# Fitting a minibinder to a cache domain

How can a small helical protein cover an oily surface without stranding the polar groups scattered through it? That was the problem posed by our target, a cache domain-containing protein from Desulfosarcina. The site combined aromatic and aliphatic side chains on strands with charged and polar groups on nearby helices and loops.

The target sequence was: MKSKGIDTAIKEISSQNNRFVWNDGVSYVFLMNMDCRMLAHPIHPEMTKSNGLLETKDVNGKPMFVDFINAAKKGKGWVKYDWTVPGKDVSKPKHTFIYRVPDTNYFVGAGFYVMAPGEFY

The starting binder, 66 residues long, was: SLEKMKSEFLERVKKVESSEEAKDLLGDFMESFGKSLGKIINEGDDSLKELKEVFEEVNPEIIKKI

In silico complex, binder last:
Amino acid sequence: MKSKGIDTAIKEISSQNNRFVWNDGVSYVFLMNMDCRMLAHPIHPEMTKSNGLLETKDVNGKPMFVDFINAAKKGKGWVKYDWTVPGKDVSKPKHTFIYRVPDTNYFVGAGFYVMAPGEFY
Amino acid sequence: SLEKMKSEFLERVKKVESSEEAKDLLGDFMESFGKSLGKIINEGDDSLKELKEVFEEVNPEIIKKI
Repeated sequence: MKSKGIDTAIKEISSQNNRFVWNDGVSYVFLMNMDCRMLAHPIHPEMTKSNGLLETKDVNGKPMFVDFINAAKKGKGWVKYDWTVPGKDVSKPKHTFIYRVPDTNYFVGAGFYVMAPGEFY
Repeated sequence: SLEKMKSEFLERVKKVESSEEAKDLLGDFMESFGKSLGKIINEGDDSLKELKEVFEEVNPEIIKKI
């Protein structure tokens, strides 16, 4: 049943207690659609209600959600941007791999932070 | 199969010798993950629990190499 498949994926990816979150909550998977709507985010679930992701920029002015859409249009790609480290009051460089889910208008993202020596993750 | 996917990626992780190789492997893994997720979404397959286990076991090992 197709509708149950997507709703189940959204529910499981949204849950912070799920296995799509690791590294003390710093690493996770998120799910979006090609209309730039967040569908599941285990760390910032409030983003699923946002109308303004296309206007969102990191601390350096980079429009990372526009870059996610562009990568997803190509099928896949890496996007670099600064993002708030979960559980900390600091933004650090993040590398996120974007992959469009085949035959759908959905895509997933997952990545890692580039930290100073001794702060790697 | 998801079990085959897990074992293949865990073997590839053992052979990673650089951060660049680990980043490439993470990309390859995320592609396989997305294809499996697409099948689950489109067909209503109940293997999402198994897919979660594959991700949890493989992804941290790749990231340790970056």

Every structure and outcome here was computed, and none was measured in an experiment. Each round made substitutions in the template, meaning the best binder up to that point, and was judged against it.

## 1. K52Y

Binder K52, on helix 3, formed a salt bridge with target E12, hydrogen-bonded to N18 and lay against F20. Following K52Y, predicted binding was essentially unaltered. Tyrosine lost both polar links but packed against E12 and F20, so ring packing may have compensated. Lysine stayed.

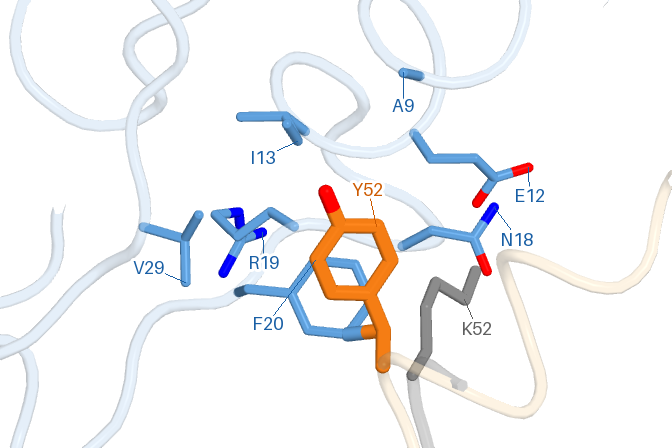
K52Y near target E12, N18 and F20, with the old side chain gray, the new one orange and target residues blue. Each close-up shows one of several predicted models, with close polar atoms joined by dashes; a bond that most other predictions lack is treated as absent in the text.

## 2. F33M

On helix 2, binder F33 rested on target F20, V29 and V108. F33M was predicted to underperform the template. Methionine kept F20 and V29 but missed V108, suggesting that a broad ring filled this hydrophobic patch better than a flexible chain.

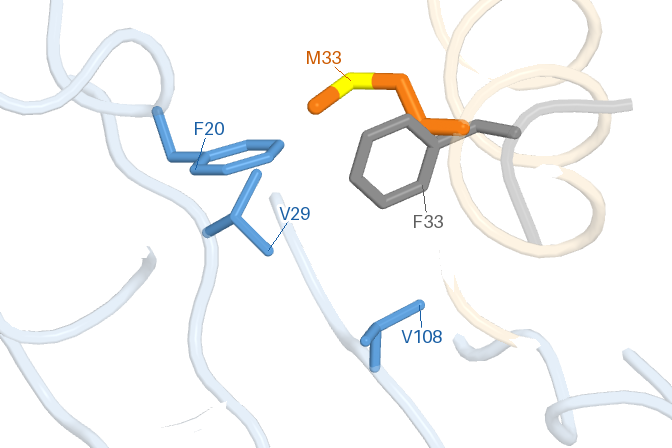
F33M with target F20, V29 and V108.

## 3. N59I

Binder N59, on helix 3, leaned against target W22. Under N59I, computed affinity fell steeply, and no reliable binding arrangement emerged. A greasy residue beside tryptophan sounds attractive, but isoleucine branches close to the backbone and cannot hydrogen-bond through its side chain. Either feature might have mattered.

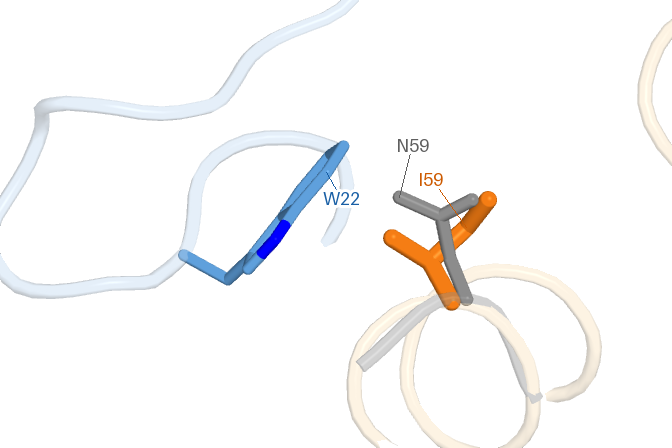
N59I laid onto the earlier pose, beside target W22.

## 4. L26W+F55P

Binder L26, on helix 2, touched target W78 and F112, while F55, on helix 3, covered F20, W22 and V29. Following L26W+F55P, predicted binding was reduced. Tryptophan added target W22, A110 and G111, but proline made no lasting contact, the binder shifted, and K52 lost its salt bridge. Proline may have distorted the helix, though the two effects could not be separated.

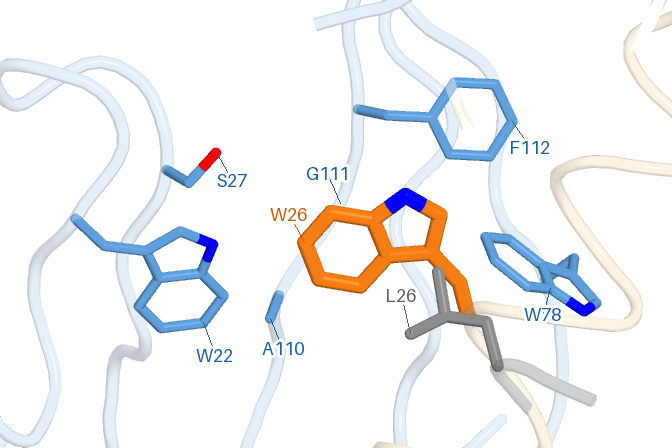
L26W with target W22, W78, A110, G111 and F112.

## 5. L37Y

Binder L37, on helix 2, only grazed target A9, V101 and V108. In the modelling, L37Y fell far behind the template and had no dependable placement. Light contact need not mean spare room: this nonpolar recess probably could not accept a larger ring tipped with a hydroxyl.

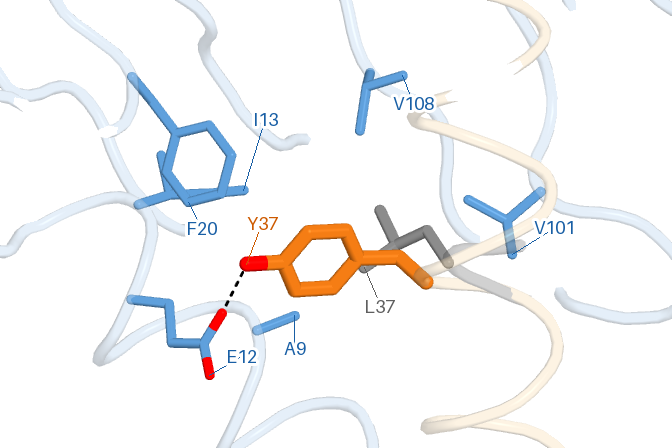
L37Y near target A9, V101 and V108.

## 6. G44S

Binder G44 sat in the loop between helices 2 and 3, with no persistent target contact. Under G44S, predicted affinity declined. Serine made no steady contact either, so the interface offered little explanation. Perhaps the turn needed backbone angles that glycine adopts most easily.

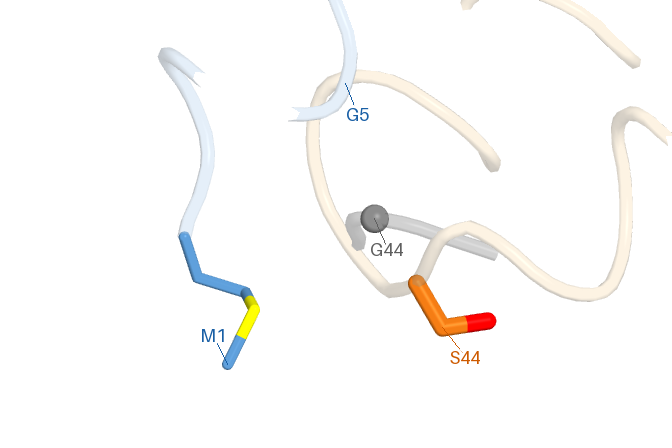
G44S near target M1 and G5.

## 7. G34H

Binder G34, on helix 2, brushed target Y99, V101 and P102. Following G34H, predicted binding was sharply reduced, and the complex could not be modelled with confidence. Glycine probably let the helix lie close to the target, leaving no space for an imidazole ring.

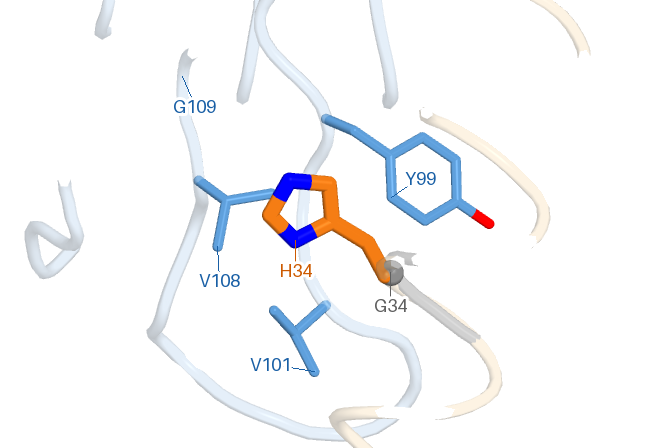
G34H laid onto the earlier pose, near target Y99, V101 and V108.

## 8. E43D

Binder E43, at the end of helix 2, had no regular partner on the target. E43D roughly matched the template in predicted binding. Aspartate also stayed clear, although neighbouring binder N42 gained a hydrogen bond to the backbone of target P102. Shortening an unengaged acid apparently mattered little, and glutamate was retained.

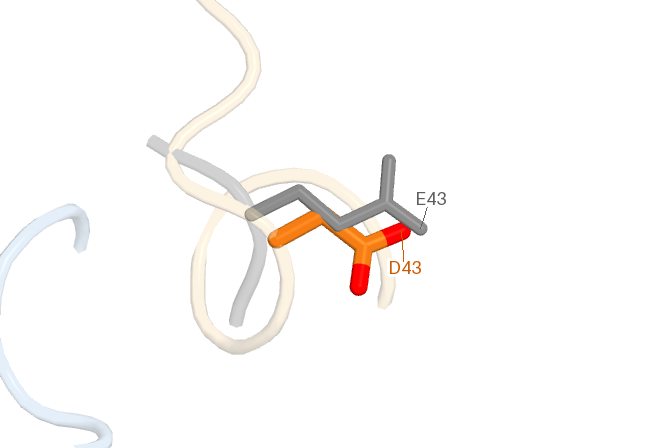
E43D, with no target residue close enough to draw.

## 9. M30V

Binder M30, on helix 2, packed against target F97 and A110. Under M30V, computed affinity hardly moved. Valine kept both and added V108, while binder E31 lost packing against target K76 and F97. Gains and losses may have cancelled, and methionine remained.

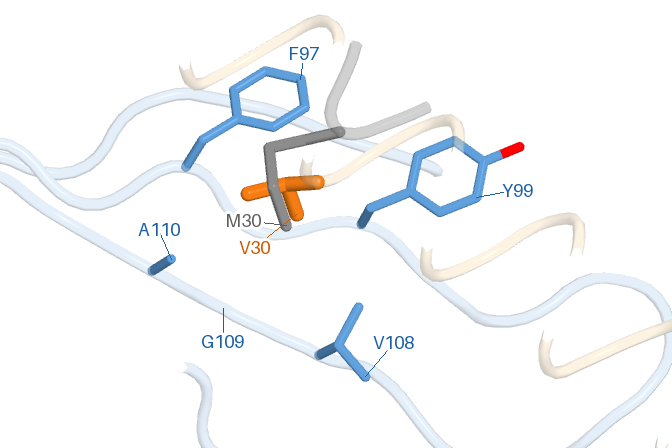
M30V with target F97, V108 and A110.

## 10. E17K+E56Q

Binder E17 lay in a loop without steady target contact, and E56, on helix 3, formed a salt bridge with target R19. Following E17K+E56Q, predicted binding was enhanced, and this became the template.

K17 remained off the interface, Q56 merely skimmed target W22, and binder I63 picked up F112. So the design improved despite losing a salt bridge. Exposed ion pairs often contribute little, and the more positive overall charge may have helped, but neither substitution could claim the credit alone.

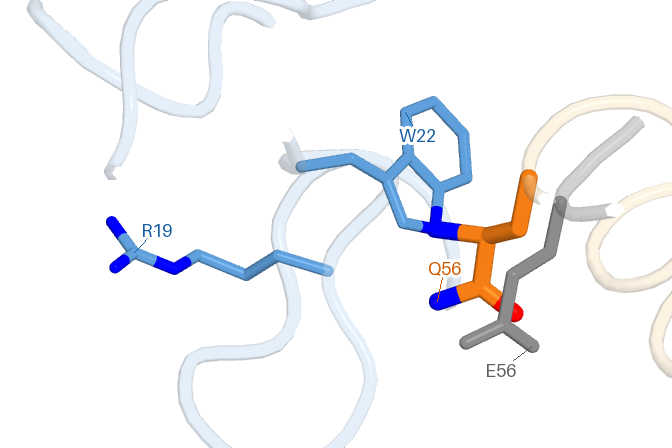
E56Q with target R19 and W22.

## 11. G34A+L37K

On helix 2, binder G34 lightly touched target Y99, and L37 did the same with A9 and V108. G34A+L37K was predicted to underperform the template badly, with no credible docked structure. The methyl group may have crowded a close approach, or lysine may have buried a charge among nonpolar groups. Both readings fitted rounds 5 and 7.

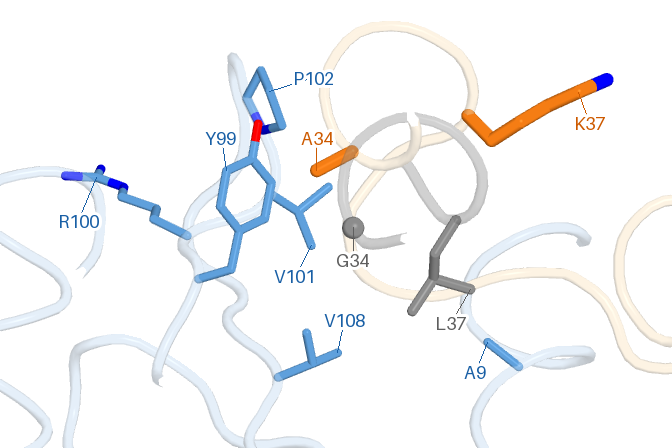
G34A+L37K laid onto the earlier pose, near target A9, Y99, V101 and V108.

## 12. G27Y

Binder G27, on helix 2, made glancing contact with target W78 and F97. Under G27Y, predicted affinity moved downward. Yet tyrosine packed against both rings, so the contacts did not explain the loss. Accommodating its bulk may have cost more than the packing returned.

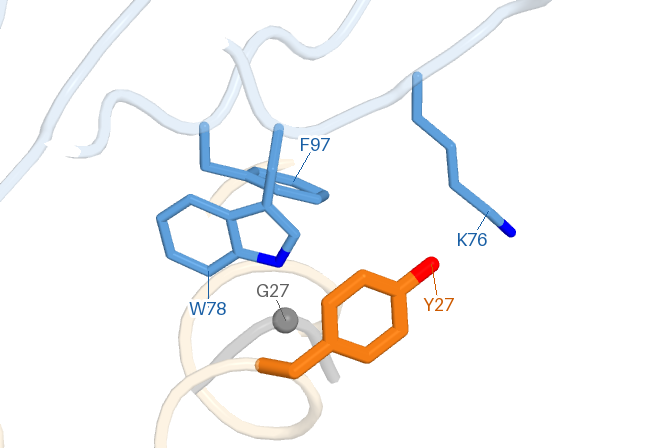
G27Y with target K76, W78 and F97.

## 13. L48I

Binder L48, on helix 3, lay against target T8, E12 and F20. Following L48I, modelled binding improved, and isoleucine was carried forward.

It kept T8 and E12 and exchanged F20 for A9. Further along, binder F55 gained target S27 and Y28, while F33 and K52 left F20. Moving a single branch point seems to have seated helix 3 more favorably, with no change in side-chain size.

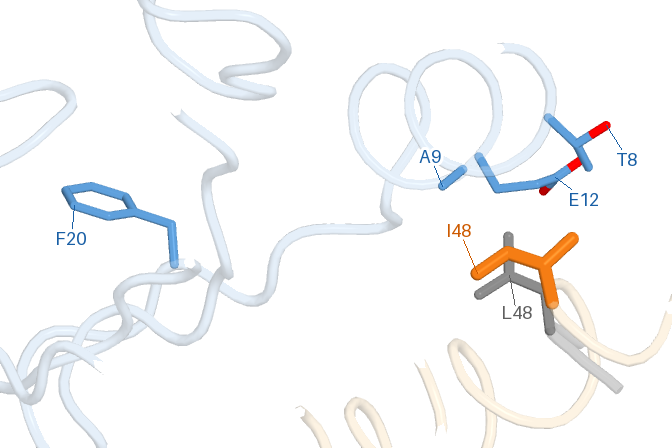
L48I with target T8, A9, E12 and F20.

## 14. K23L+Q56E

Binder K23, on helix 2, rested on target F112, while Q56, on helix 3, just reached Q16 and N17. Against the template, K23L+Q56E was predicted to do far worse, and its position on the target became uncertain. Glutamate at 56 had been tolerated in the starting design, which cast some suspicion on leucine, but the surroundings had since changed. Both substitutions also made the binder more negative.

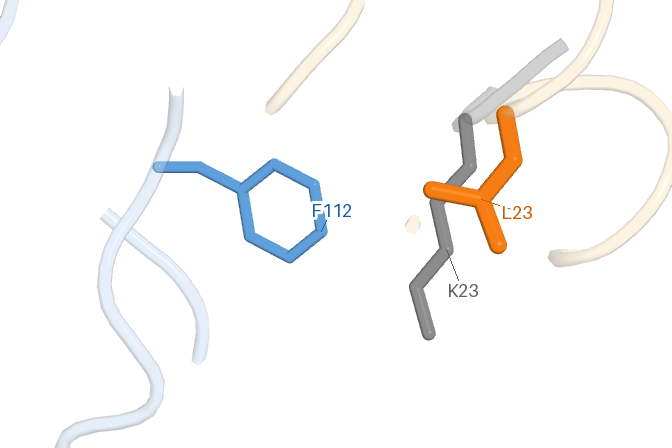
K23L beside target F112.

## 15. F55M

Binder F55, on helix 3, now spanned target S27, Y28, V29 and A110. Under F55M, computed affinity dropped steeply. Methionine held no stable contact, the binder moved, and its N59 and P60 both lost target S27. Like proline in round 4, methionine failed to take over the contacts, suggesting that the ring anchored this helix.

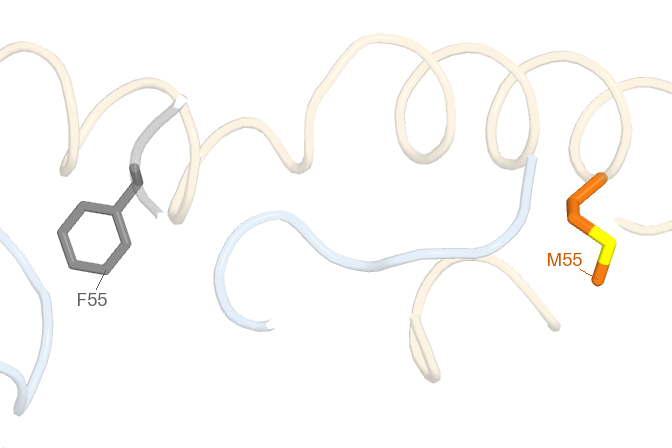
F55M with the old binder laid onto the new pose, and no target residue close enough to draw.

## 16. K64P

Binder K64, late in helix 3, had no consistent target contact. Following K64P, predicted binding was greatly reduced. Proline only grazed target F120 and Y121, and the binder shifted, with its L26 losing F112, I48 losing T8 and F55 losing S27. Proline lacks the backbone NH that a helix uses, so a local distortion probably spread across the interface.

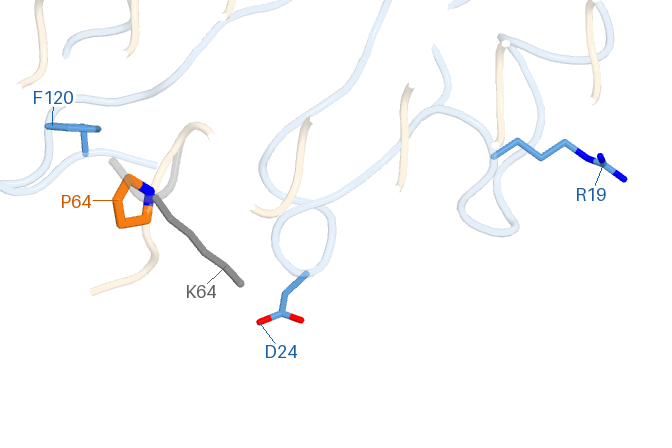
K64P near target R19, D24 and F120.

## 17. L26Q

Binder L26, on helix 2, still sat against target W78 and F112. L26Q was predicted to outperform the template by a wide margin, and replaced it.

Glutamine kept W78, gave up F112, and both packed against target G111 and hydrogen-bonded to its backbone. Binder I63 also moved from F112 to S27. The likely lesson was that an aromatic neighbourhood can hold a backbone group in need of a partner. Glutamine could supply one while still packing through its methylenes.

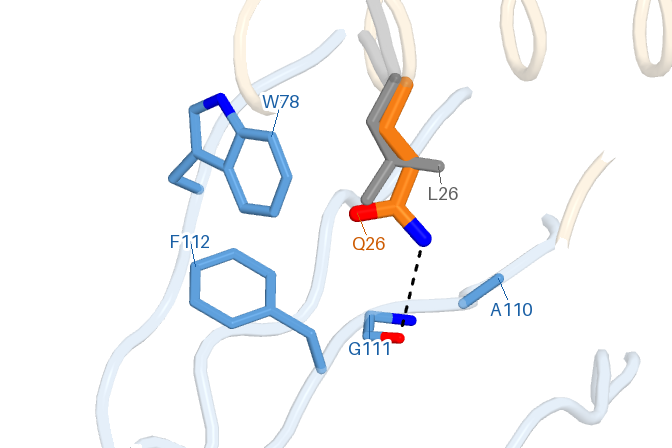
L26Q with target W78, A110, G111 and F112.

## 18. Q26M+E31A

On helix 2, binder Q26 touched target W78 and bonded to G111, while E31 formed a salt bridge with K76 and lay against F97 and Y99. Under Q26M+E31A, predicted affinity fell a long way. Methionine packed against W78 and A110 without the hydrogen bond, and alanine kept only Y99. Losing both polar links plausibly explained the fall, though their shares were unknown.

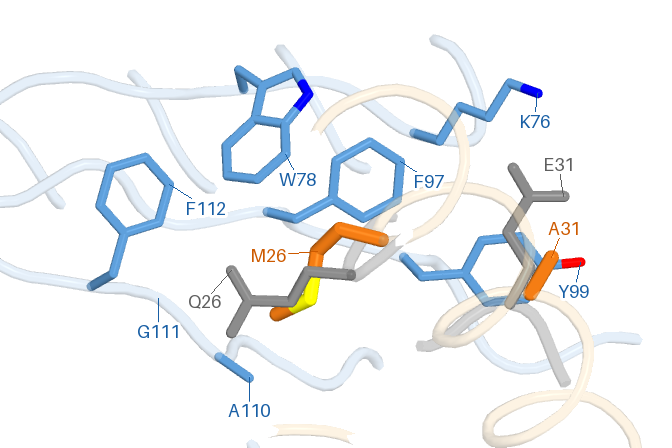
Q26M+E31A with target K76, W78, F97, Y99 and G111.

## 19. I63V

Binder I63, on helix 3, packed against target S27 and Y121. Following I63V, modelled binding was much reduced. Valine contacted F112 instead, and binder Q26 and K52 lost their hydrogen bonds to target G111 and S15. One extra carbon apparently helped hold the geometry on which those bonds depended.

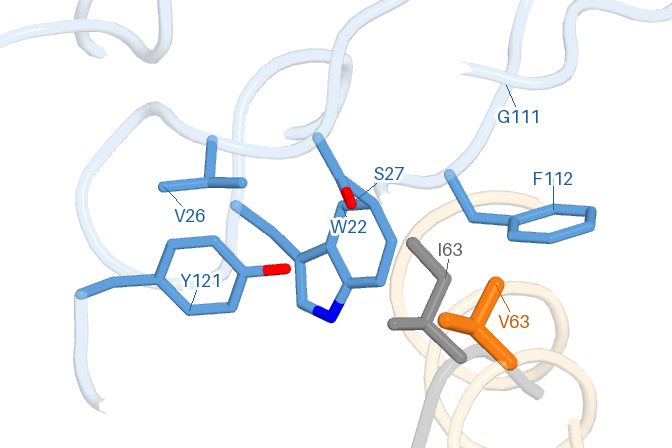
I63V with target S27, G111, F112 and Y121.

## What this target wanted

The best design was the template from round 17, carrying E17K+L26Q+L48I+E56Q. It was predicted to bind far better than the starting binder, with a confidently modelled interface.

Its sequence was: SLEKMKSEFLERVKKVKSSEEAKDLQGDFMESFGKSLGKIINEGDDSIKELKEVFQEVNPEIIKKI

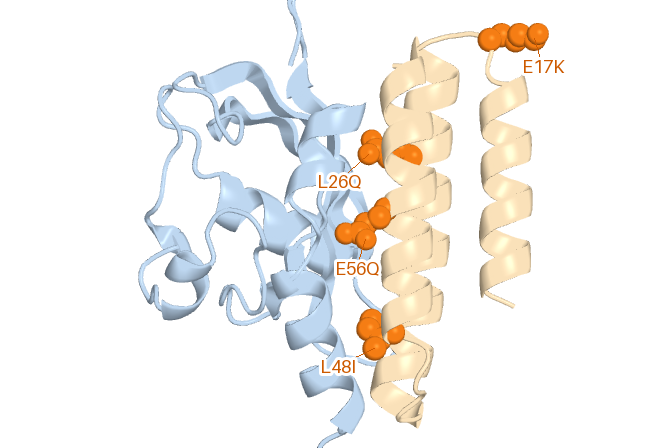
The final complex, with the target pale blue, the binder pale orange and side chains that differ from the start as orange spheres.

On binder helix 2, the predictions favored glutamine at 26, reaching the backbone of target G111, and methionine or valine at 30, over F97 and A110. They preferred phenylalanine at 33, against V29 and V108. Binder E31, paired with target K76, and K23, on F112, were retained, though neither was changed alone.

On helix 3, they favored isoleucine at 48 against target T8, A9 and E12, phenylalanine at 55 against Y28, V29 and A110, and isoleucine at 63 against S27 and Y121. Asparagine suited 59, where it ended up hydrogen-bonded to S27. Position 52, beside target E12, accepted lysine or tyrosine when tried, and lysine at 17 with glutamine at 56 helped as a pair.

The predictions argued against adding bulk at binder G27, G34 or L37, replacing the loop glycine at 44, putting proline in helix 3, or trimming the hydrophobic anchors. Overall, they favored closely fitted nonpolar side chains, with a polar group placed where the target's backbone offered a partner.